# Mutating a minibinder against a Bacillaceae flavoprotein

The target is a flavoprotein from Bacillaceae, or possibly one domain of it. The binding site lies mostly on its strands, with neighboring loops and a stretch of helix near the end of the chain.

Target sequence: MLSTFRESLEHFKQIWRESSLEELKQVMSMDYQAREVRGDEIVDFGYDQSIMGWEQGFDYVGGTENVEWDIKEVGVLPLKEEECMAILSATIRQDGTSLETANLFFHTFQQNEEGDWKLVRSYIEAGITKENIHSLQVT

Starting binder, 64 residues long: SSLLSMFKNGNEAMQKRLVKFVHFIMSNGEKAGESEDRYDDQIKDLLEFIRKDPENEKILKKYQ

Modelled complex:
């Protein structure tokens, strides 16, 4: 399970690094649901609102000179049969220097009957310091 | 390392994140009608420990 998932996860990360919105849509489930936490506020949203958020970020990074995604894998763990979670931190790097805060993403992927891994859920902690992220490790 | 070890040794902010994380997983599983016994051992161990403390159980229900 984890070994077959690894290829799909690396593909997802590359889609993100390239800011490829159309490829992102191909790996997202239409039933996608997300929860974003900022301080004490929780916002739940679905596929359409998620695509709008991804597009805004992709347009910024893809459209800004010397800016790139800085994506790090915190951990990967199975949740249950045919379902894996990747814990990723993401921030931007400008002129070779990454921001001090990042967003922490708990991305859940589910393998469908065709064997394709689709992003079905995300839990997002926004504005986390890198020190707090480094204290969270899953093997 | 395990999620449970991380929770036990984490500061208050990290523990809060892990409780919210478990809540999100449980909420999605319940909506899908899925059983907790199918979760990976790391998730089960953390959930068992969180549930021993009534304050954590209250937090799990707060974000429904």
């Amino acid at each position: 399970m984890l070994s077959t998932f690894r290829e799909s996860l690396e593909h997802f990360k590359q889609i993100w690094r390239e800011s490829s919105l159309e490829e992102l849509k191909q790996v997202m489930s239409m039933d996608y649901q997300a929860r974003e936490v900022r301080g004490d506020e929780i916002v739940d949203f679905g596929y359409d609102q998620s695509i709008m958020g991804w597009e805004q970020g992709f347009d910024y990074v893809g459209g800004t000179e010397n800016v790139e995604w800085d994506i790090k894998e915190v951990g990967v763990l199975p949740l249950k049969e045919e379902e894996c979670m990747a814990i990723l931190s993401a921030t931007i790097r400008q002129d070779g220097t990454s921001l001090e805060t990042a967003n922490l993403f708990f991305h859940t992927f589910q393998q469908n009957e065709e064997g394709d891994w689709k992003l079905v859920r995300s839990y997002i902690e926004a504005g986390i310091t890198k020190e707090n992220i480094h204290s969270l490790q899953v093997t | 390392s395990s999620l449970l070890s991380m929770f036990k040794n984490g500061n208050e902010a990290m523990q809060k994140r892990l409780v919210k994380f478990v809540h999100f997983i449980m909420s999605n599983g319940e909506k899908a009608g899925e059983s907790e016994d199918r979760y990976d051992d790391q998730i089960k161990d953390l959930l068992e420990f969180i549930r021993k403390d009534p304050e954590n159980e209250k937090i799990l229900k707060k974000y429904q």

No experiment backs these structures or binding outcomes; all are computed predictions. Each variant is built on and compared with the reference, the best design so far. The first reference is the starting binder, which has no reliable placement on the target.

## p.Phe21His/p.Gln42Asn

What happens when a ring in helix 2 turns polar and an amide side chain in helix 3 shortens? The pair is predicted to be neutral and is not kept. Neither design docks convincingly, so there are no contacts to interpret.

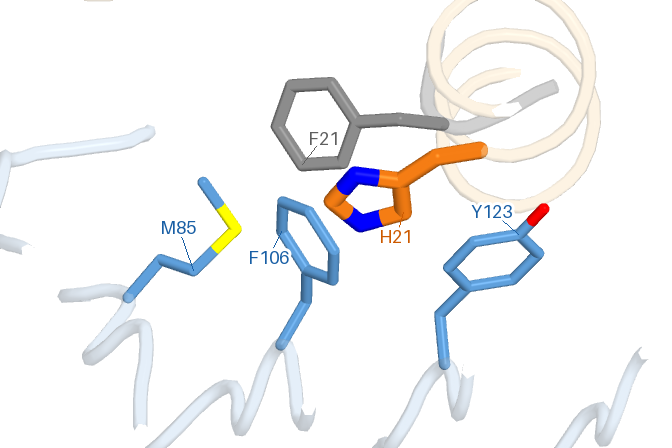
Here p.Phe21His appears with the old side chain gray, the new one orange, and target Met85, Phe106 and Tyr123 blue. In every panel, a dashed line is a polar contact in that particular model; only those that persist from model to model count as bonds in the text.

## p.Arg17Val

How does valine compare with arginine in helix 2? Predicted affinity rises sharply, and this variant becomes the reference. The binder now adopts a well-defined pose, with Val17 against target Phe106 and Glu125. A compact hydrophobic group probably fits where a long, charged one cannot.

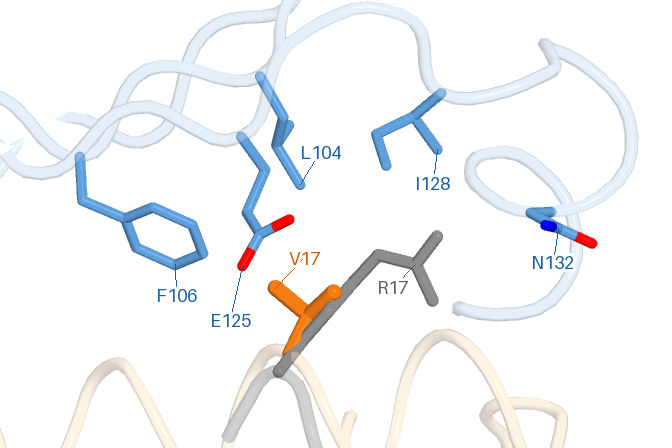
Target Leu104, Phe106, Glu125, Ile128 and Asn132 surround p.Arg17Val.

## p.Leu3Val/p.Gln42Leu

What about valine in helix 1 with leucine in helix 3? This variant is predicted to bind far more weakly and is dropped. Both new residues touch target Leu77, with Val3 also reaching Ile87 and Leu42 reaching Leu79. Other contacts shift, and binder Leu18 leaves target Phe106. Added hydrophobic contact evidently guarantees nothing, though the cause of the decline is unclear.

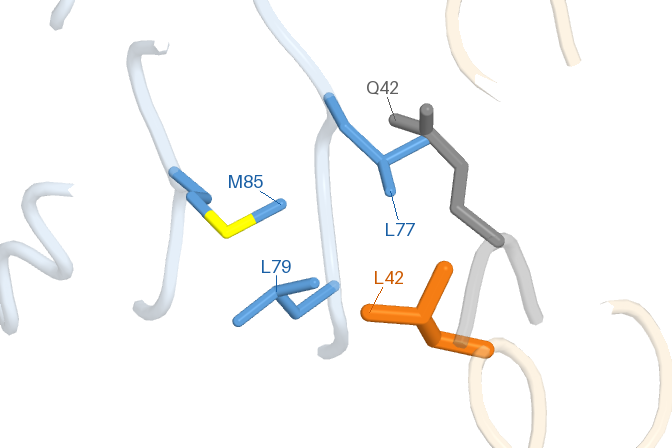
With the old binder overlaid on the new pose, p.Gln42Leu appears beside target Leu77, Leu79 and Met85.

## p.Arg38Asp

Does reversing a loop charge matter? The mutation is predicted to be neutral, so the reference stands. Either side chain only grazes target Leu79, Lys80 and Glu81, probably too loosely for its charge to count.

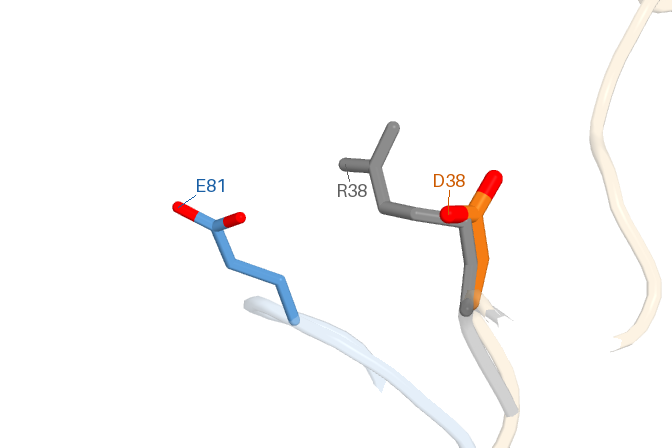
The mutation p.Arg38Asp is shown near target Glu81.

## p.Asn11Phe/p.Met14Gln

What follows from an aromatic ring in a loop and an amide in helix 2? Predicted binding is much weaker, and the pair is discarded. In the reference, Asn11 hydrogen-bonds to target Asn132 and Ser135, while Met14 rests against target Asn132 and Leu136. The variant has no dependable pose, and either mutation could be responsible.

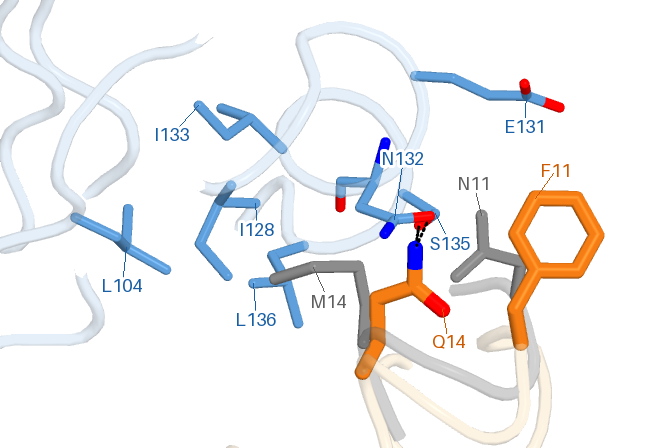
The pair p.Asn11Phe/p.Met14Gln appears among target residues including Ile128, Asn132, Ser135 and Leu136.

## p.Met6Trp/p.Lys20His

How do rings fare in place of flexible side chains in helices 1 and 2? The combination is computed to be highly unfavorable and is not retained. Trp6 keeps methionine's contact with target Val74 but trades Leu136 for Gly75 and Ile87. His20, shorter than lysine and mostly uncharged, loses the salt bridge to target Glu125. This variant alone cannot separate the two effects.

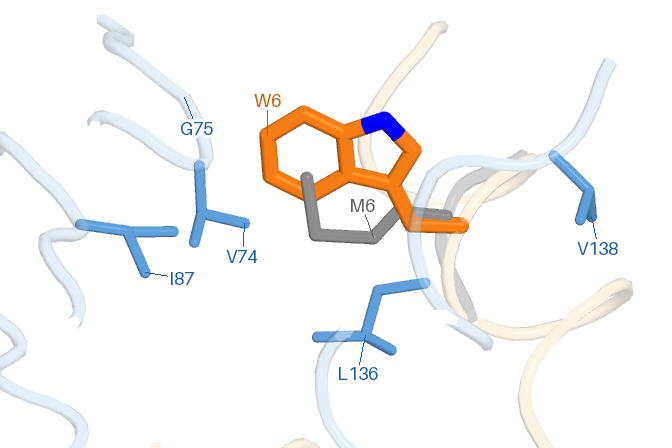
Target Val74, Gly75, Ile87, Leu136 and Val138 frame p.Met6Trp.

## p.Gly10Ala

What does one added methyl group do in a loop? Predicted affinity hardly moves, and the reference is unchanged. Alanine, like glycine, only brushes target Ser135 and Leu136, so it probably buries little surface.

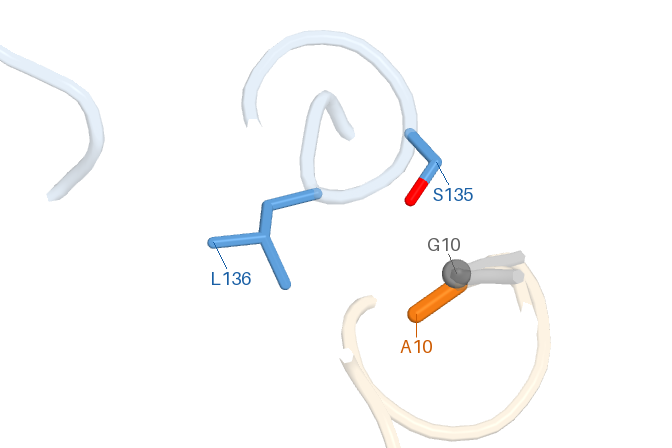
The mutation p.Gly10Ala lies beside target Ser135 and Leu136.

## p.Asn11Ser/p.Val17Ser

What if serine enters both that loop and helix 2? The pair is predicted to be strongly deleterious and is set aside. Ser11 hydrogen-bonds to the backbone of target Asn132 but lacks asparagine's bonds to Ser135. Ser17 still touches target Glu125 but no longer Phe106, suggesting that a small hydroxyl is a poor substitute for valine's nonpolar surface.

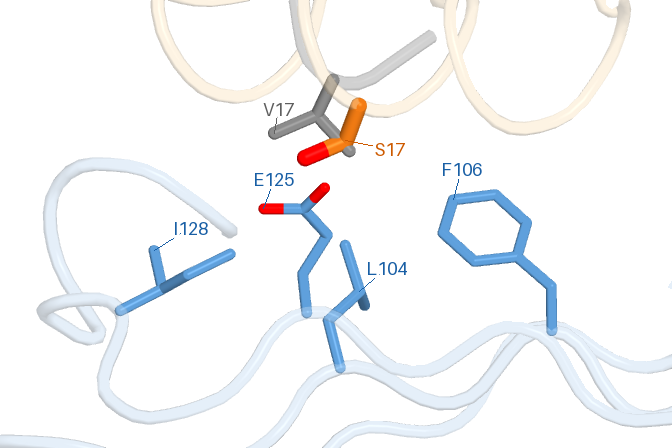
Target Leu104, Phe106, Glu125 and Ile128 are drawn around p.Val17Ser.

## p.Phe24His/p.Asp40Tyr

How does histidine in helix 2 combine with tyrosine in a loop? Predicted affinity falls, so neither stays. His24 retains phenylalanine's contacts with target Arg35 and Tyr123 but loses Ser122. Tyr40 gains a hydrogen bond to target Glu83 while giving up the Pro78 contact and a backbone hydrogen bond with Leu79. The cost could come from either position.

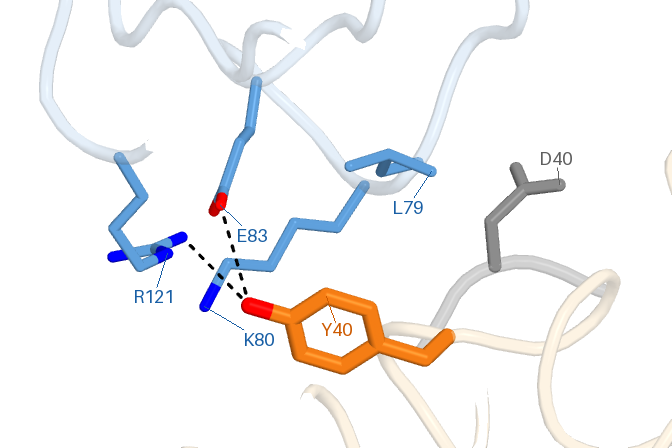
Target Leu79, Lys80, Glu83 and Arg121 accompany p.Asp40Tyr, with the old binder overlaid on the new pose.

## p.Phe24Trp/p.Glu34Asp

And a larger ring in helix 2, with a shorter acid in a loop? This variant is predicted to bind more weakly, leaving the reference in place. Trp24 adds contacts with target Ala34 and Arg121, but binder Asn28 no longer lies against that arginine. Asp34 loses glutamate's salt bridge to target Lys80. Crowding by the ring or the acid's shorter reach may explain the result.

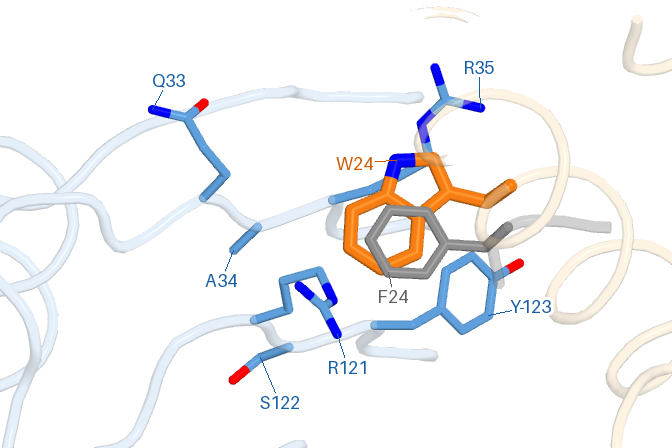
The mutation p.Phe24Trp is shown with target residues including Ala34, Arg35, Arg121 and Tyr123.

## p.Asn28Leu/p.Asp40Pro

What comes of leucine in helix 2 and proline in a loop? The pair is predicted to be beneficial, and both join the reference. Leu28 stays against target Arg121 without asparagine's hydrogen bond. Pro40 meets target Leu79 and Lys80, although the backbone hydrogen bond to Leu79 disappears. Elsewhere, binder His23 gains a hydrogen bond to target Arg35, and binder Glu34 loses its salt bridge. Proline may stiffen the loop and leucine may steady the helix, but neither is tested alone.

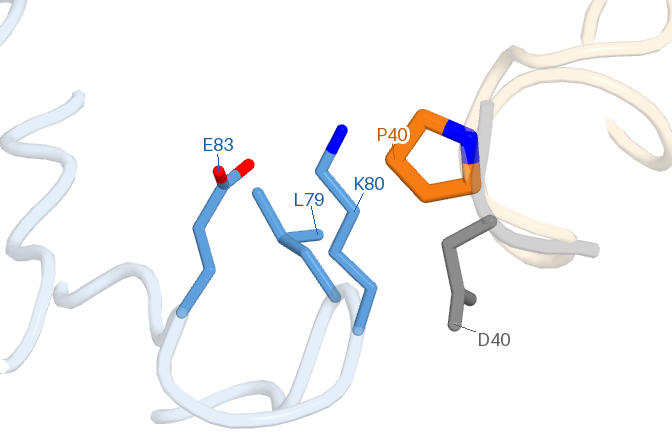
Target Leu79, Lys80 and Glu83 neighbor p.Asp40Pro, with the old binder overlaid on the new pose.

## p.His23Phe/p.Phe24Leu

What if phenylalanine moves one place earlier in helix 2, leaving leucine behind? The change is computed to be unfavorable and is not kept. Phe23 cannot make histidine's hydrogen bond to target Arg35. Leu24 holds target Arg35 and Tyr123 but misses Ala34 and Ser122, perhaps because it lacks a broad, flat face.

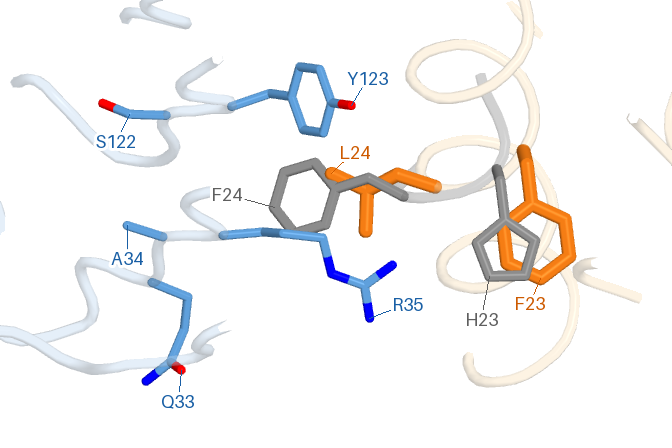
The pair p.His23Phe/p.Phe24Leu appears with target Gln33, Ala34, Arg35, Ser122 and Tyr123.

## p.Val17Phe

How does a larger hydrophobic residue do at this helix 2 position? Predicted affinity falls steeply, so valine remains. Phe17 reaches target Leu104 and Ile128 and keeps Glu125, but loses Phe106. Binder Asn11 also loses its hydrogen bond to target Asn132. As a single mutation, this suggests that size and shape matter here alongside hydrophobicity.

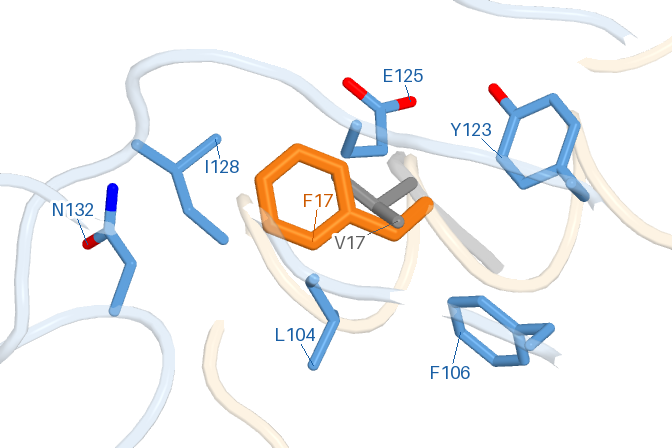
Target residues including Leu104, Phe106, Glu125 and Ile128 surround p.Val17Phe.

## p.Lys20His/p.Ser27Glu

What happens when helix 2 loses a positive charge and gains a negative one? Predicted binding is about the same, and the reference holds. His20 gives up the salt bridge to target Glu125, while Glu27 forms one with target Arg35, which serine only skims. The bridges may offset each other, or neither may matter much. Since His20 is tolerated here, Trp6 becomes the likelier cause of the earlier loss.

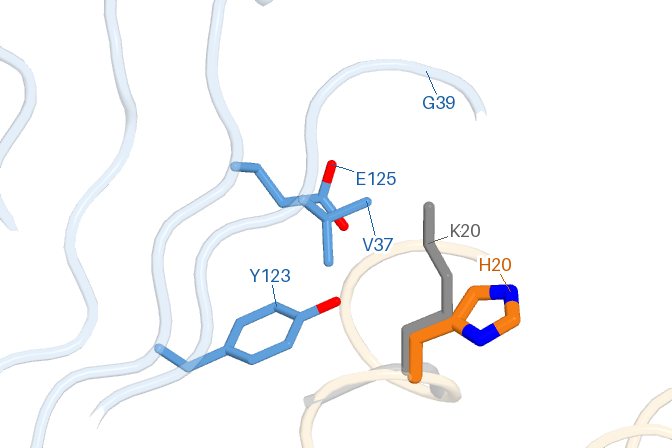
The mutation p.Lys20His is drawn with target Val37, Gly39, Tyr123 and Glu125.

## p.Arg38Glu

Does glutamate in place of the loop arginine make a difference? It is predicted to be neutral and is not adopted. Both residues make only glancing contact with target Lys80, again suggesting a peripheral position.

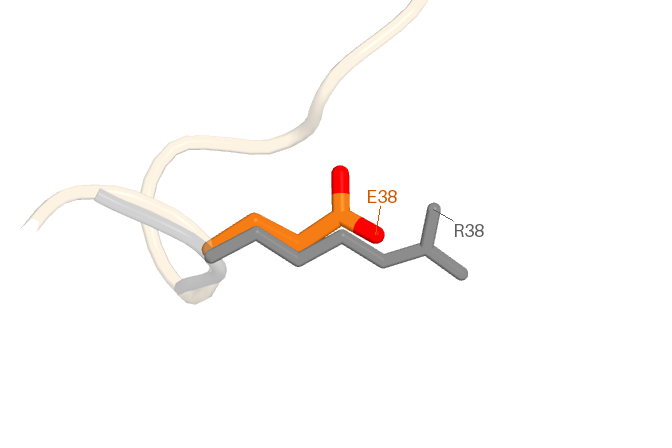
The mutation p.Arg38Glu has no target residue near enough to draw.

## p.Val17His/p.Pro40Lys

What results from a polar ring in helix 2 and lysine in a loop? This variant is predicted to bind much more weakly and is dropped. His17 hydrogen-bonds to target Glu125 and touches Ile128 but, like serine and phenylalanine at this position, misses Phe106. Lys40 makes no lasting contact in place of proline's with target Leu79 and Lys80. Both losses may contribute.

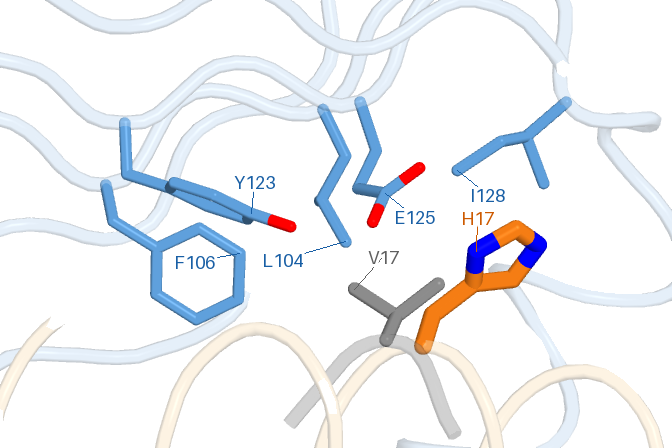
Target Leu104, Phe106, Tyr123, Glu125 and Ile128 surround p.Val17His.

## p.Asn11Ser/p.Phe21Leu

What about smaller side chains in the first loop and helix 2? Predicted affinity is essentially unchanged, and so the reference stays. Ser11 preserves the hydrogen bonds to target Asn132 and Ser135, and Leu21 covers target Met85, Phe106 and Tyr123 as phenylalanine does. This tolerance points to Ser17 as the main liability in the double-serine variant, although the reference has since changed.

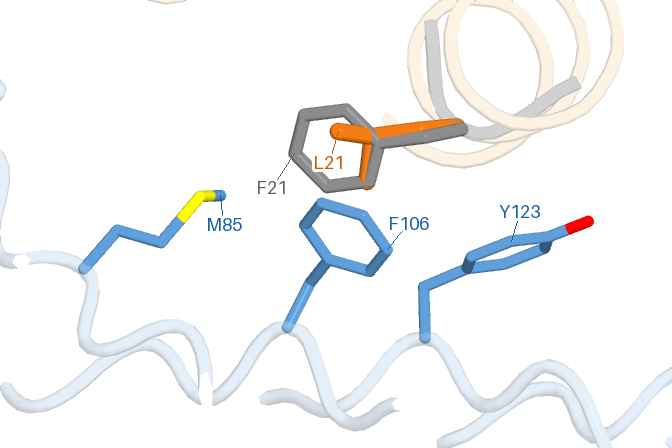
The mutation p.Phe21Leu is shown with target Met85, Phe106 and Tyr123.

## p.Gly10Ala/p.His23Gly

How does the loop alanine combine with glycine in helix 2? Predicted binding is stronger, and this variant becomes the reference. Ala10 still only skims target Ser135 and Leu136, and Gly23 loses the hydrogen bond to target Arg35, so local contacts do not explain the gain. Binder Met6 newly meets target Leu77, Leu136 and Val138, perhaps reflecting a shifted pose. Alanine alone is predicted to be neutral on an earlier reference, which suggests a role for Gly23 or the combination.

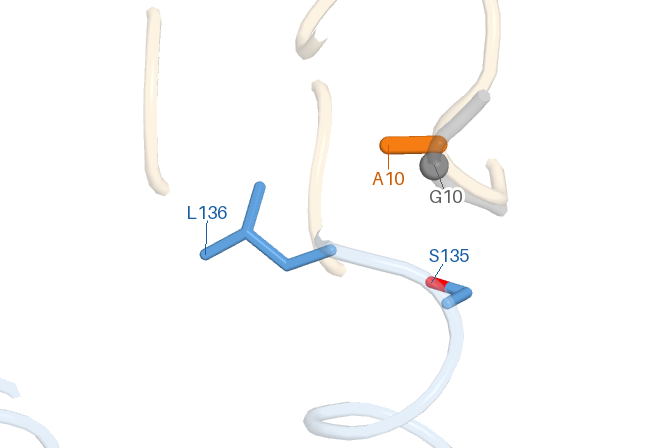
Target Ser135 and Leu136 are drawn next to p.Gly10Ala.

## p.Gly10Ala/p.Arg17Val/p.His23Gly/p.Asn28Leu/p.Asp40Pro

The best design overall carries these five mutations. It has a confidently modelled interface and is predicted to bind far more tightly than the starting binder.

Final binder: SSLLSMFKNANEAMQKVLVKFVGFIMSLGEKAGESEDRYPDQIKDLLEFIRKDPENEKILKKYQ

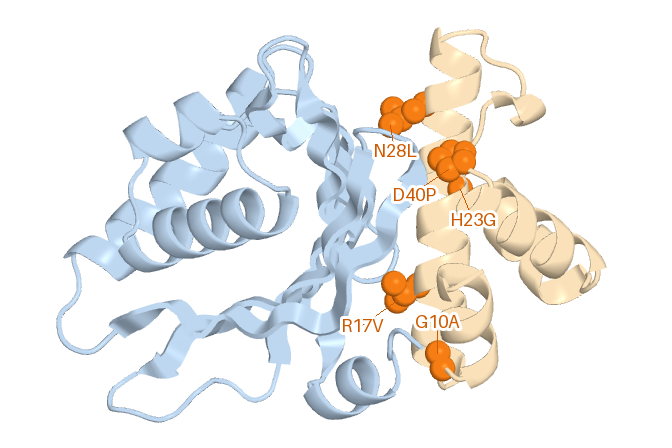
The whole final complex shows the target pale blue and the binder pale orange, with side chains that differ from the start as orange spheres.

What does this target want from a binder? The predictions favor a nonpolar face on helix 2. The clearest preference is compact Val17 against target Phe106, where arginine, serine, histidine and phenylalanine are best avoided. Nearby, binder Leu18 and Phe21 extend the hydrophobic patch, with leucine tolerated at 21. Binder Phe24 suits target Arg35 and Tyr123, although its replacements are tested only in pairs.

Around that face, the predictions favor flexible Met6 among hydrophobic target residues, a small hydrogen-bonding side chain at 11 facing target Asn132 and Ser135, Leu28 together with Pro40, and Ala10 together with Gly23. Binder Lys20 and Lys62 form salt bridges with target Glu125 and Asp40, respectively, and binder Tyr63 lies on target Val37 and Ile42, though helix 4 is never mutated. Charge at binder position 38 seems to matter little. Paired variants caution against large rings at 6 and 11, and against assuming that extra hydrophobic contact, as at 42, will raise predicted affinity.